Biochemist: How does a small protein grip a surface where charged side chains, nonpolar ones and bare backbone lie side by side? That is the problem on this maleylacetoacetate isomerase domain-containing protein from Fungi incertae sedis, and our binder is a 72-residue minibinder.

The target: MALKLYSYYRSSCSWRVRIALNLKKIEYQIVPVNLLKNEQNSGEYSHINPSHLVPSIELKNESGQTIILGQSVAILEFLEERYNNVPLLPKDLIKRAKVREIVQMIASDIQPIQNLRVLNEVEVEKKNEWGSFWINKGFEAIEQVLTQSSGLYCVGDDITMADVLLVPQVYNAERFSVDMNKFPKIKSINERLCRIDAFSIAHPKNQPDCPIEIK

The starting binder: MKIKITEKGAKIELEKNGKKFKAKMIKFSDTNFFVQWSDGKGKIYVQWVDAKDFSDAFKKFLEIIDKQAEND

Here is the predicted structure of the unmutated complex.
């Protein structure tokens, strides 16, 4: 019945899926996977996600078969097609493509290069500079795209999949000391989105696996 | 049973049929509450209940855990 979400509270990719589930009011079970304890590499989780990454979802399809999906953007696309409420992709062809363009700028160009497993290969004293540099490069491009695409949110005045990816990426940017004043459209859109309950409830600090000392 | 009122809802701890439940309820809209709850055995659930206020949401949460306790 309930969809299982394999999630780590601070994973930006897990956060994307939490936002989408909350916006669509889809019931889910939270299954914590502690990346700092290396649980993503456990034998138990390897059967769920052979890439050893979070998030993954597990659900039963209409035939009663167990379906397991990884990759946050693939999961978001699946949710968009499986559930008709609160669409995150516009019907207009060009707007829809623009949403996906911004999604891929974050999912393909920014987040992977500052991901934990890449950072583990960077010298400790250079990790902040590494993350800051690549996020700045990506946000410069996104800020320019937003000059033509944005309204209240990334593409027009409705919340889209682009917004779902943006909020966790701004959180990462702040953790790497990126000056968000350089990106006024990203900053204002993010501030507006963070006031929406579906986004704020999904925040790492509000997750059951967030350590008490960090909250 | 412990209930701690918060700005948008409540945090709840209760025991029923020998099972310990914890919940966090947050007003999501005028007609809807976010409910995150656990059965004390490591399973954590998120769902939404149609409710006009906290009292209504709490009653519906109790119905949810009654069904869970019967099925466990």
């Amino acid at each position: 019945m309930a969809l299982k979400l394999y999630s780590y509270y601070r994973s930006s990719c897990s956060w994307r899926v939490r936002i989408a589930l909350n916006l669509k009011k889809i019931e889910y079970q939270i299954v914590p996977v502690n990346l700092l304890k290396n649980e993503q590499n456990s034998g138990e989780y390897s059967h769920i996600n052979p890439s050893h990454l979070v998030p993954s979802i597990e659900l039963k399809n209409e035939s009663g078969q167990t379906i397991i999906l990884g990759q946050s953007v693939a999961i978001l696309e699946f949710l968009e097609e499986r559930y008709n409420n609160v669409p995150l992709l516009p019907k207009d062809l060009i707007k829809r493509a623009k949403v996906r363009e911004i999604v891929q700028m974050i999912a393909s160009d920014i987040q992977p290069i500052q991901n934990l497993r890449v950072l583990n290969e960077v010298e400790v004293e250079k990790k902040n500079e590494w993350g800051s540099f690549w996020i700045n490069k990506g946000f410069e491009a996104i800020e320019q795209v937003l000059t033509q695409s944005s309204g209240l949110y990334c593409v027009g005045d409705d919340i889209t999949m682009a917004d779902v990816l943006l909020v966790p990426q701004v959180y990462n940017a702040e953790r790497f000391s990126v000056d968000m004043n350089k990106f006024p459209k990203i900053k204002s859109i993010n501030e507006r989105l963070c006031r929406i309950d579906a986004f704020s409830i999904a925040h790492p600090k509000n997750q059951p696996d967030c350590p008490i000392e960090i909250k | 049973m412990k209930i701690k009122i918060t700005e948008k809802g409540a945090k709840i701890e209760l025991e029923k049929n020998g099972k310990k439940f914890k919940a966090k309820m947050i007003k999501f809209s005028d007609t809807n509450f976010f409910v995150q709850w656990s059965d004390g055995k490591g399973k954590i659930y998120v769902q939404w209940v149609d409710a006009k206020d906290f009292s209504d949401a709490f009653k519906k949460f109790l119905e949810i855990i009654d069904k869970q306790a019967e099925n466990d």

Structural biologist: Every structure and binding outcome here is computed, not measured. The binder's fifth strand pairs with the target strand running from Tyr28 to Ile30, while its third and fourth strands face the target's Asp197, Ile201 and Pro208. Each variant is compared with its parent, the best design so far.

Biochemist: With K27H, N32D and W48K together, what outcome would you anticipate?

Structural biologist: A large predicted decline. The parent's Trp48, on the fifth strand, rests against the target's Asn22, Lys25, Ile26 and Tyr28, whereas its Lys27 and Asn32 only graze the target. The variant has no reliable placement. Losing the indole is a plausible cause, but the edits cannot be separated.

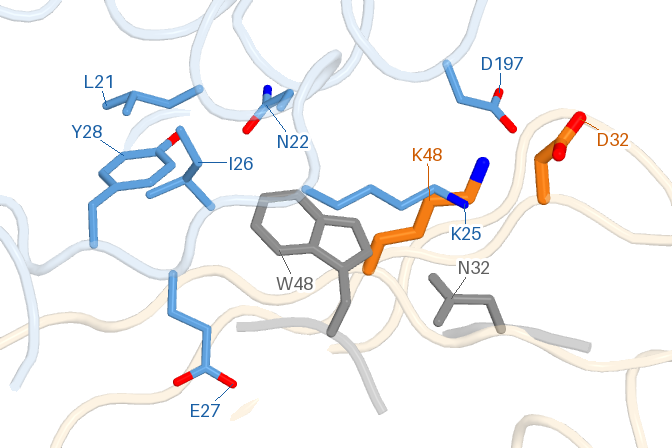
W48K and N32D near the target's Asn22, Lys25 and Tyr28, with old side chains gray, new ones orange and target residues blue. These views use one predicted model apiece and draw its polar contacts as dashes; some don't hold up in repeat predictions, and the text doesn't count them.

Biochemist: Does F34M show enhanced predicted affinity over the parent?

Structural biologist: No, diminished. On the binder's fourth strand, methionine meets the target's Ile201 just as phenylalanine does, so the contacts alone don't explain it. A rigid ring may cover that branched side chain better than a flexible chain can.

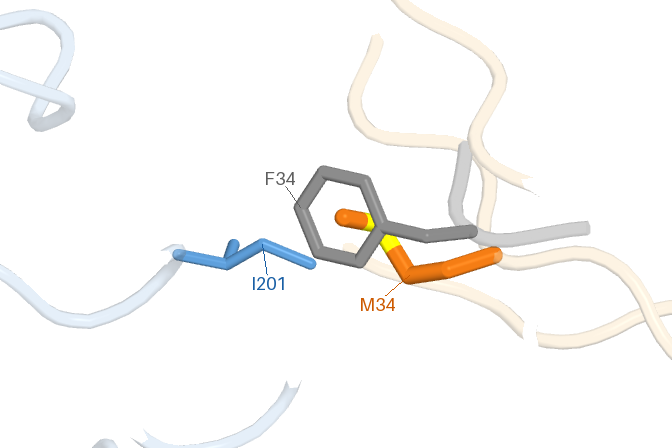
F34M beside the target's Ile201.

Biochemist: Does Q36D cost us anything?

Structural biologist: Yes, predicted binding falls. The binder's Gln36, also on the fourth strand, lies against the target's Pro208, but aspartate only brushes its Asn206. The shorter, charged side chain probably suits the proline ring poorly.

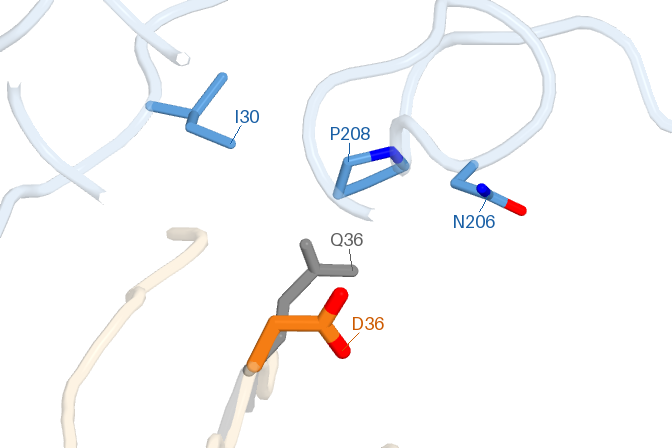
Q36D with the target's Ile30, Asn206 and Pro208.

Biochemist: Could you say whether K8M, F28I and I44S are favourable together?

Structural biologist: They are predicted to be neutral, so the parent stays. Met8, in a binder loop, loses the salt bridge to the target's Asp197. On the third strand, Phe28 touches the target's Lys25, Asp197, Ala198 and Ile201, while isoleucine reaches only Asp197. Ser44, on the fifth, keeps the backbone hydrogen bond to the target's Ile30 but stops packing against it. New hydrogen bonds may compensate, from the binder's Asn32 to the target's Lys25 and from Gln36, now off Pro208, to the target's Asn206 backbone.

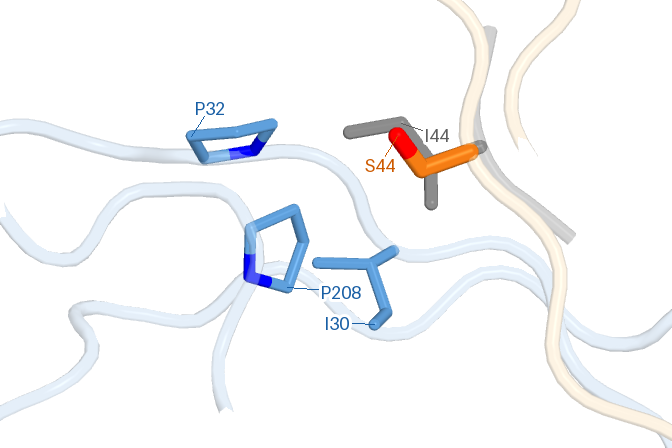
I44S with the target's Ile30, Pro32 and Pro208.

Biochemist: Does F28Y reduce the expected affinity?

Structural biologist: No, it seems to increase it. Tyrosine keeps the ring's contacts with the target's Lys25, Asp197, Ala198 and Ile201, and adds a hydrogen bond to the backbone of the target's Asn22. The hydroxyl apparently finds a polar partner without sacrificing any packing. This variant becomes the parent.

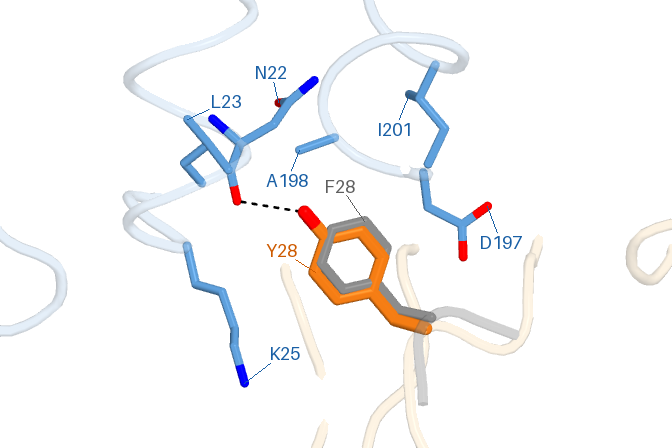
F28Y among the target's Asn22, Lys25, Asp197, Ala198 and Ile201.

Biochemist: Any binding benefit from F34K?

Structural biologist: None; it is predicted to be a major liability. Lysine still reaches the target's Ile201, but presumably brings a charge where a nonpolar ring fits better. The binder's Lys24 also loses its hydrogen bond to the target's Asn206 backbone, although its Gln47 gains one to the target's Glu27.

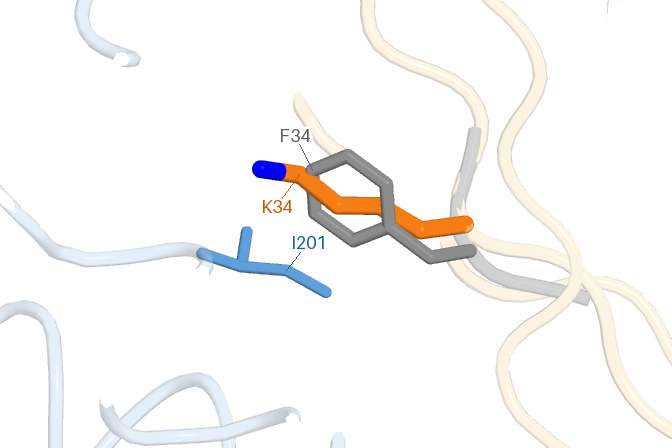
F34K beside the target's Ile201.

Biochemist: What would you anticipate from Q47K?

Structural biologist: Essentially no predicted change, and the parent stays. Both side chains lie along the target's Glu27 from the binder's fifth strand. Opposite charges look inviting, but no salt bridge appears, perhaps because water competes well for them.

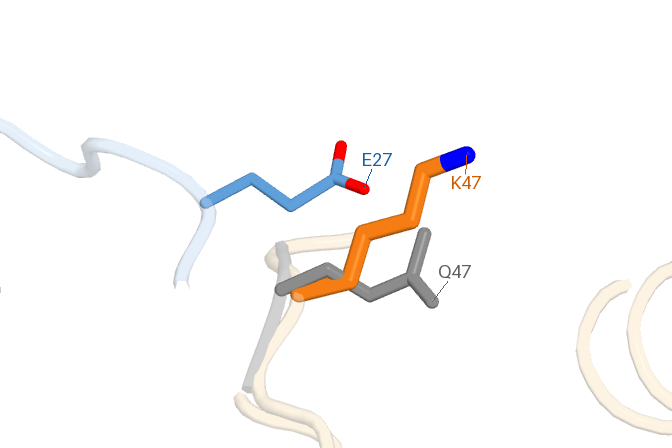
Q47K next to the target's Glu27.

Biochemist: Do Y28M, Q47H and W48S together enhance affinity?

Structural biologist: No, it is sharply diminished in the prediction. The binder's Met28 retains the target's Asp197 and Ile201 but loses Lys25, Ala198 and the hydrogen bond to Asn22. Ser48 reaches only the target's Lys25. His47 gains a hydrogen bond to the target's Glu27, apparently too little to offset the removal of both aromatic side chains, though no edit is isolated.

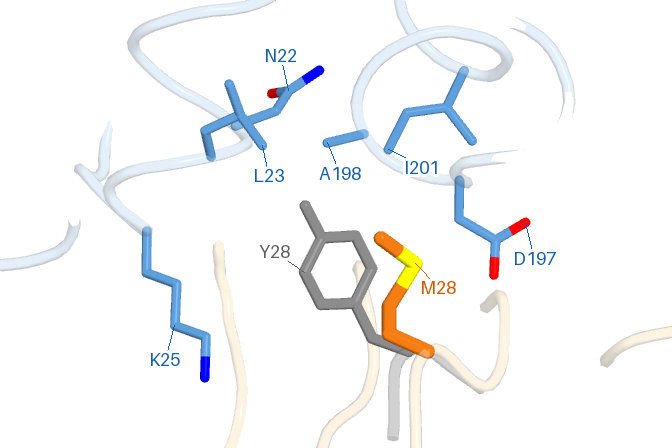
Y28M among the target's Asn22, Lys25, Asp197 and Ile201.

Biochemist: Is there a cost to Y28R?

Structural biologist: Yes, much of the predicted binding is lost, and the binder has no dependable position. Arginine might seem a partner for the target's Asp197, but the tyrosine it replaces also borders the target's Ala198, Ile201 and positively charged Lys25. A cation probably fits that setting badly.

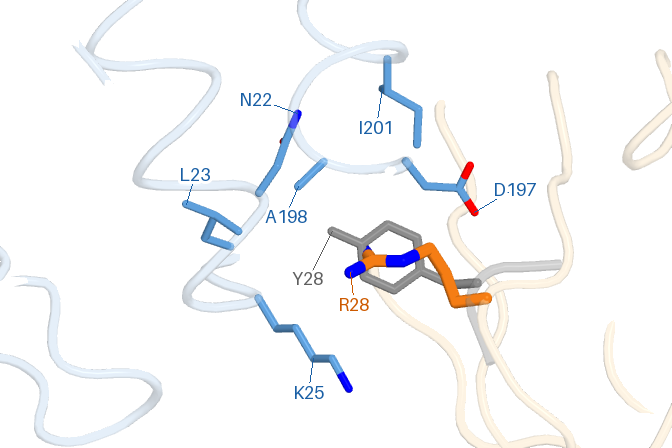
Y28R with the target's Lys25, Asp197, Ala198 and Ile201.

Biochemist: Is the combination of K27R, V46M and Q47M favourable?

Structural biologist: It is predicted to be strongly unfavourable. The binder's Arg27 still only grazes the target's Asp197, and Met47 still lies against its Glu27. Met46 keeps valine's backbone bond to the target's Tyr28 and its packing with Tyr28 and Ile30, and extends to Pro208. However, the binder's Lys24, Ile26 and Gln36 lose the target's Asn206, Ile201 and Pro208, respectively. The longer side chain might wedge the surfaces apart, but the other edits could contribute.

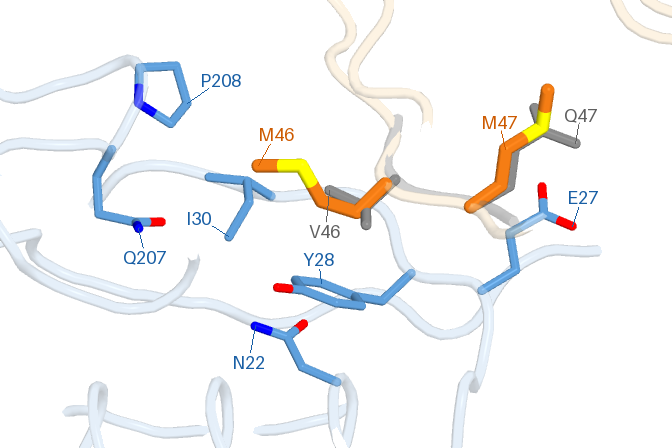
V46M and Q47M with the target's Glu27, Tyr28, Ile30 and Pro208.

Biochemist: Does V46A reduce affinity?

Structural biologist: Yes, predicted affinity drops steeply, and no convincing complex emerges. Alanine could make the same backbone hydrogen bond, so the side chain seems to matter. Valine favours strands and fills the space against the target's Tyr28 and Ile30, both of which alanine would do less well.

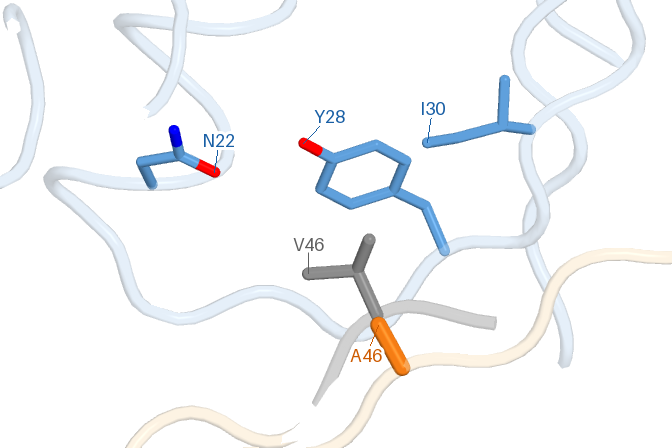
V46A laid onto the parent's pose, with the target's Asn22, Tyr28 and Ile30.

Biochemist: Any benefit from Y45T?

Structural biologist: No predicted benefit or harm, so it isn't kept. The binder's Tyr45 leans on the target's Gln29. Threonine touches the target's Glu27 instead, while the binder's Lys43 takes over at Gln29. Neighbouring side chains on a strand point opposite ways, and this face seems more forgiving than the one bearing Val46.

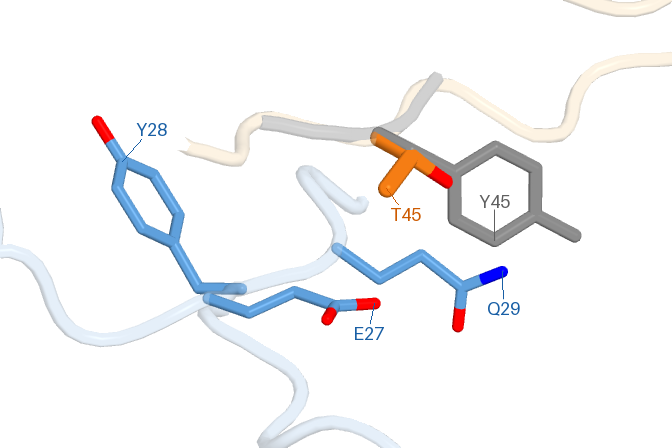
Y45T with the target's Glu27, Tyr28 and Gln29.

Biochemist: What do you expect from Y45H, V46A and W48E together?

Structural biologist: A large predicted decline, with no trustworthy binding mode. V46A does that alone, so this says little about histidine facing the target's Gln29, or glutamate replacing the indole beside its Asn22, Lys25 and Ile26.

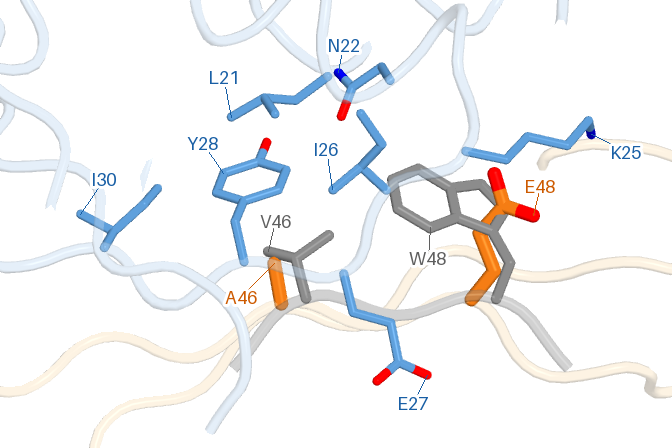
W48E and V46A with the target's Asn22, Lys25, Tyr28 and Ile30.

Biochemist: Does W48D give enhanced affinity?

Structural biologist: No, predicted affinity is greatly diminished. The binder settles in a different orientation, with Asp48 forming a salt bridge to the target's Arg192. A small carboxylate presumably cannot replace the indole's broad contact with the target's Asn22, Lys25 and Ile26.

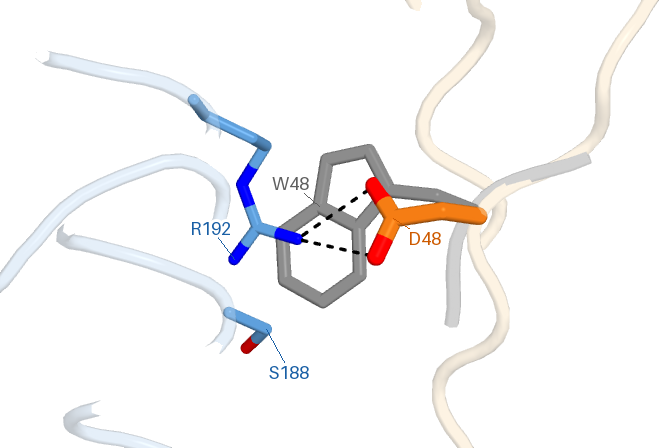
W48D near the target's Ser188 and Arg192, with the old binder laid onto the new pose.

Biochemist: Does W48A cost us anything?

Structural biologist: Yes, a great deal of predicted binding. Alanine scarcely reaches the target's Asn22 and Lys25, and the binder shifts. It picks up contacts elsewhere, but its Lys24 and Tyr28 lose their hydrogen bonds and its Ile26 leaves the target's Ile201. Since no charge is introduced, the tryptophan's bulk itself appears to hold the arrangement in place.

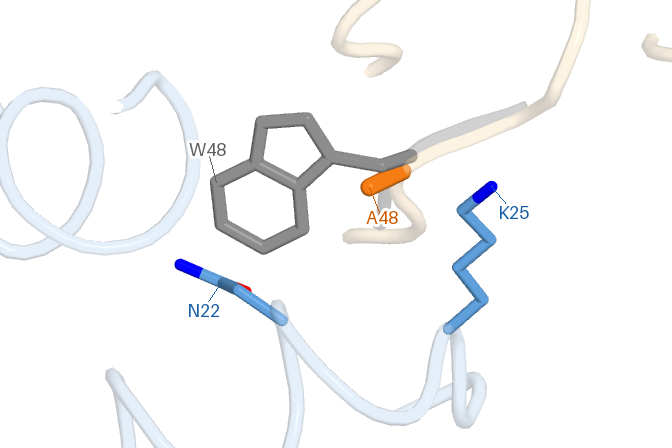
W48A near the target's Asn22 and Lys25, with the old binder laid onto the new pose.

Biochemist: Could you say whether K24P, Q36H and W48N make a favourable set?

Structural biologist: The prediction is very unfavourable, with the binder's position unresolved. Proline removes the lysine that bonds to the target's Asn206 backbone and may distort the binder's third strand. Histidine alters the residue facing the target's Pro208, and asparagine removes the indole. Any of them could contribute.

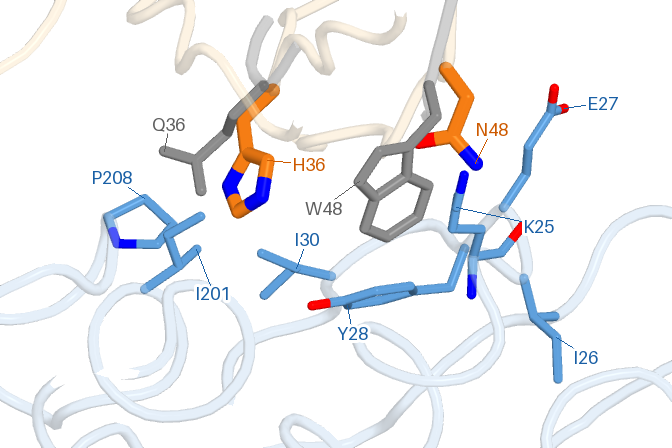
W48N and Q36H laid onto the parent's pose, with the target's Lys25, Tyr28 and Pro208.

Biochemist: Do S38K, Y45F and Q47K together reduce affinity?

Structural biologist: No, predicted affinity rises, and this becomes the parent. Position 38, on the binder's fourth strand, makes no lasting target contact before or after. Phe45 and Lys47 keep their predecessors' partners, the target's Gln29 and Glu27. The binder's Ile44 now reaches the target's Pro32, and Trp48 regains the target's Tyr28, though that also happens with Q47K alone, which is neutral. The strands may sit more snugly, but no single edit can take the credit.

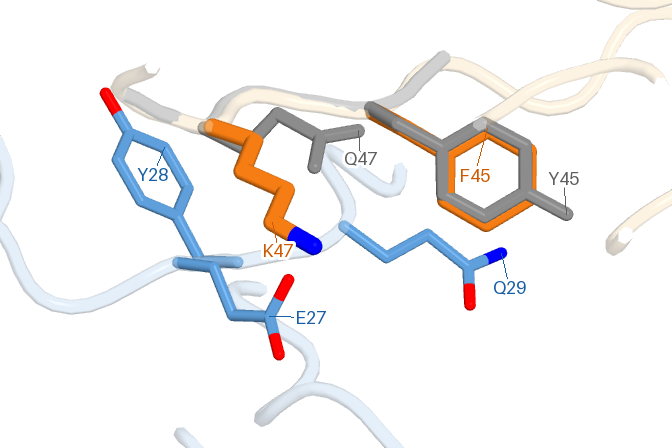
Y45F and Q47K along the target's Glu27, Tyr28 and Gln29.

Biochemist: Any benefit from W37Y, K67E and E70K?

Structural biologist: Neither benefit nor harm is predicted, and the parent stays. Position 37 is on the binder's fourth strand and the others are on its helix, all without steady target contact before or after. The binder's Trp48 trades packing on the target's Tyr28 for a hydrogen bond to the target's Ile26 backbone, apparently an even exchange.

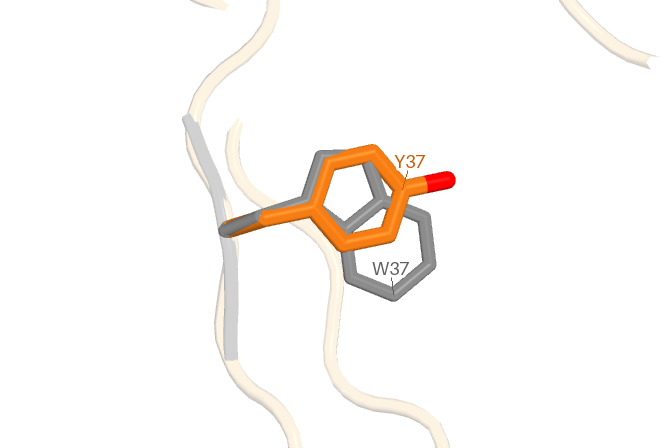
W37Y, with no target residue close enough to be drawn.

Biochemist: Which design comes out best overall?

Structural biologist: The one carrying F28Y, S38K, Y45F and Q47K. It is predicted to bind better than the start, with a confidently modelled interface.

Its sequence: MKIKITEKGAKIELEKNGKKFKAKMIKYSDTNFFVQWKDGKGKIFVKWVDAKDFSDAFKKFLEIIDKQAEND

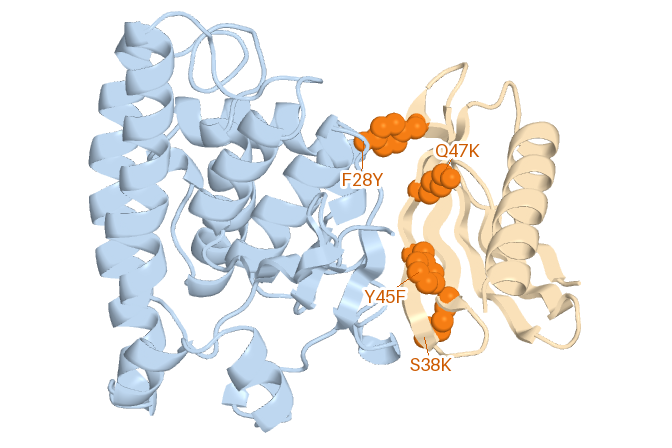
The final complex, with the target pale blue, the binder pale orange and side chains that differ from the start as orange spheres.

Biochemist: So what does this target want from a binder?

Structural biologist: The predictions favour a strand whose backbone pairs with the target's Tyr28 and Ile30 through binder positions 46 and 44, with a compact, branched valine at 46 and a broad tryptophan at 48. They favour tyrosine at binder position 28, combining packing with a bond to the target's Asn22 backbone, phenylalanine at 34 against the target's Ile201, and glutamine over aspartate at 36 against its Pro208. Binder positions 45 and 47 allow more variety, with phenylalanine and lysine in the best design.

The predictions argue against shrinking the binder's Val46 or Trp48, or putting charge at 28, 34, 36 or 48. Salt bridges seem a poor substitute here for well-fitted packing around the paired strands.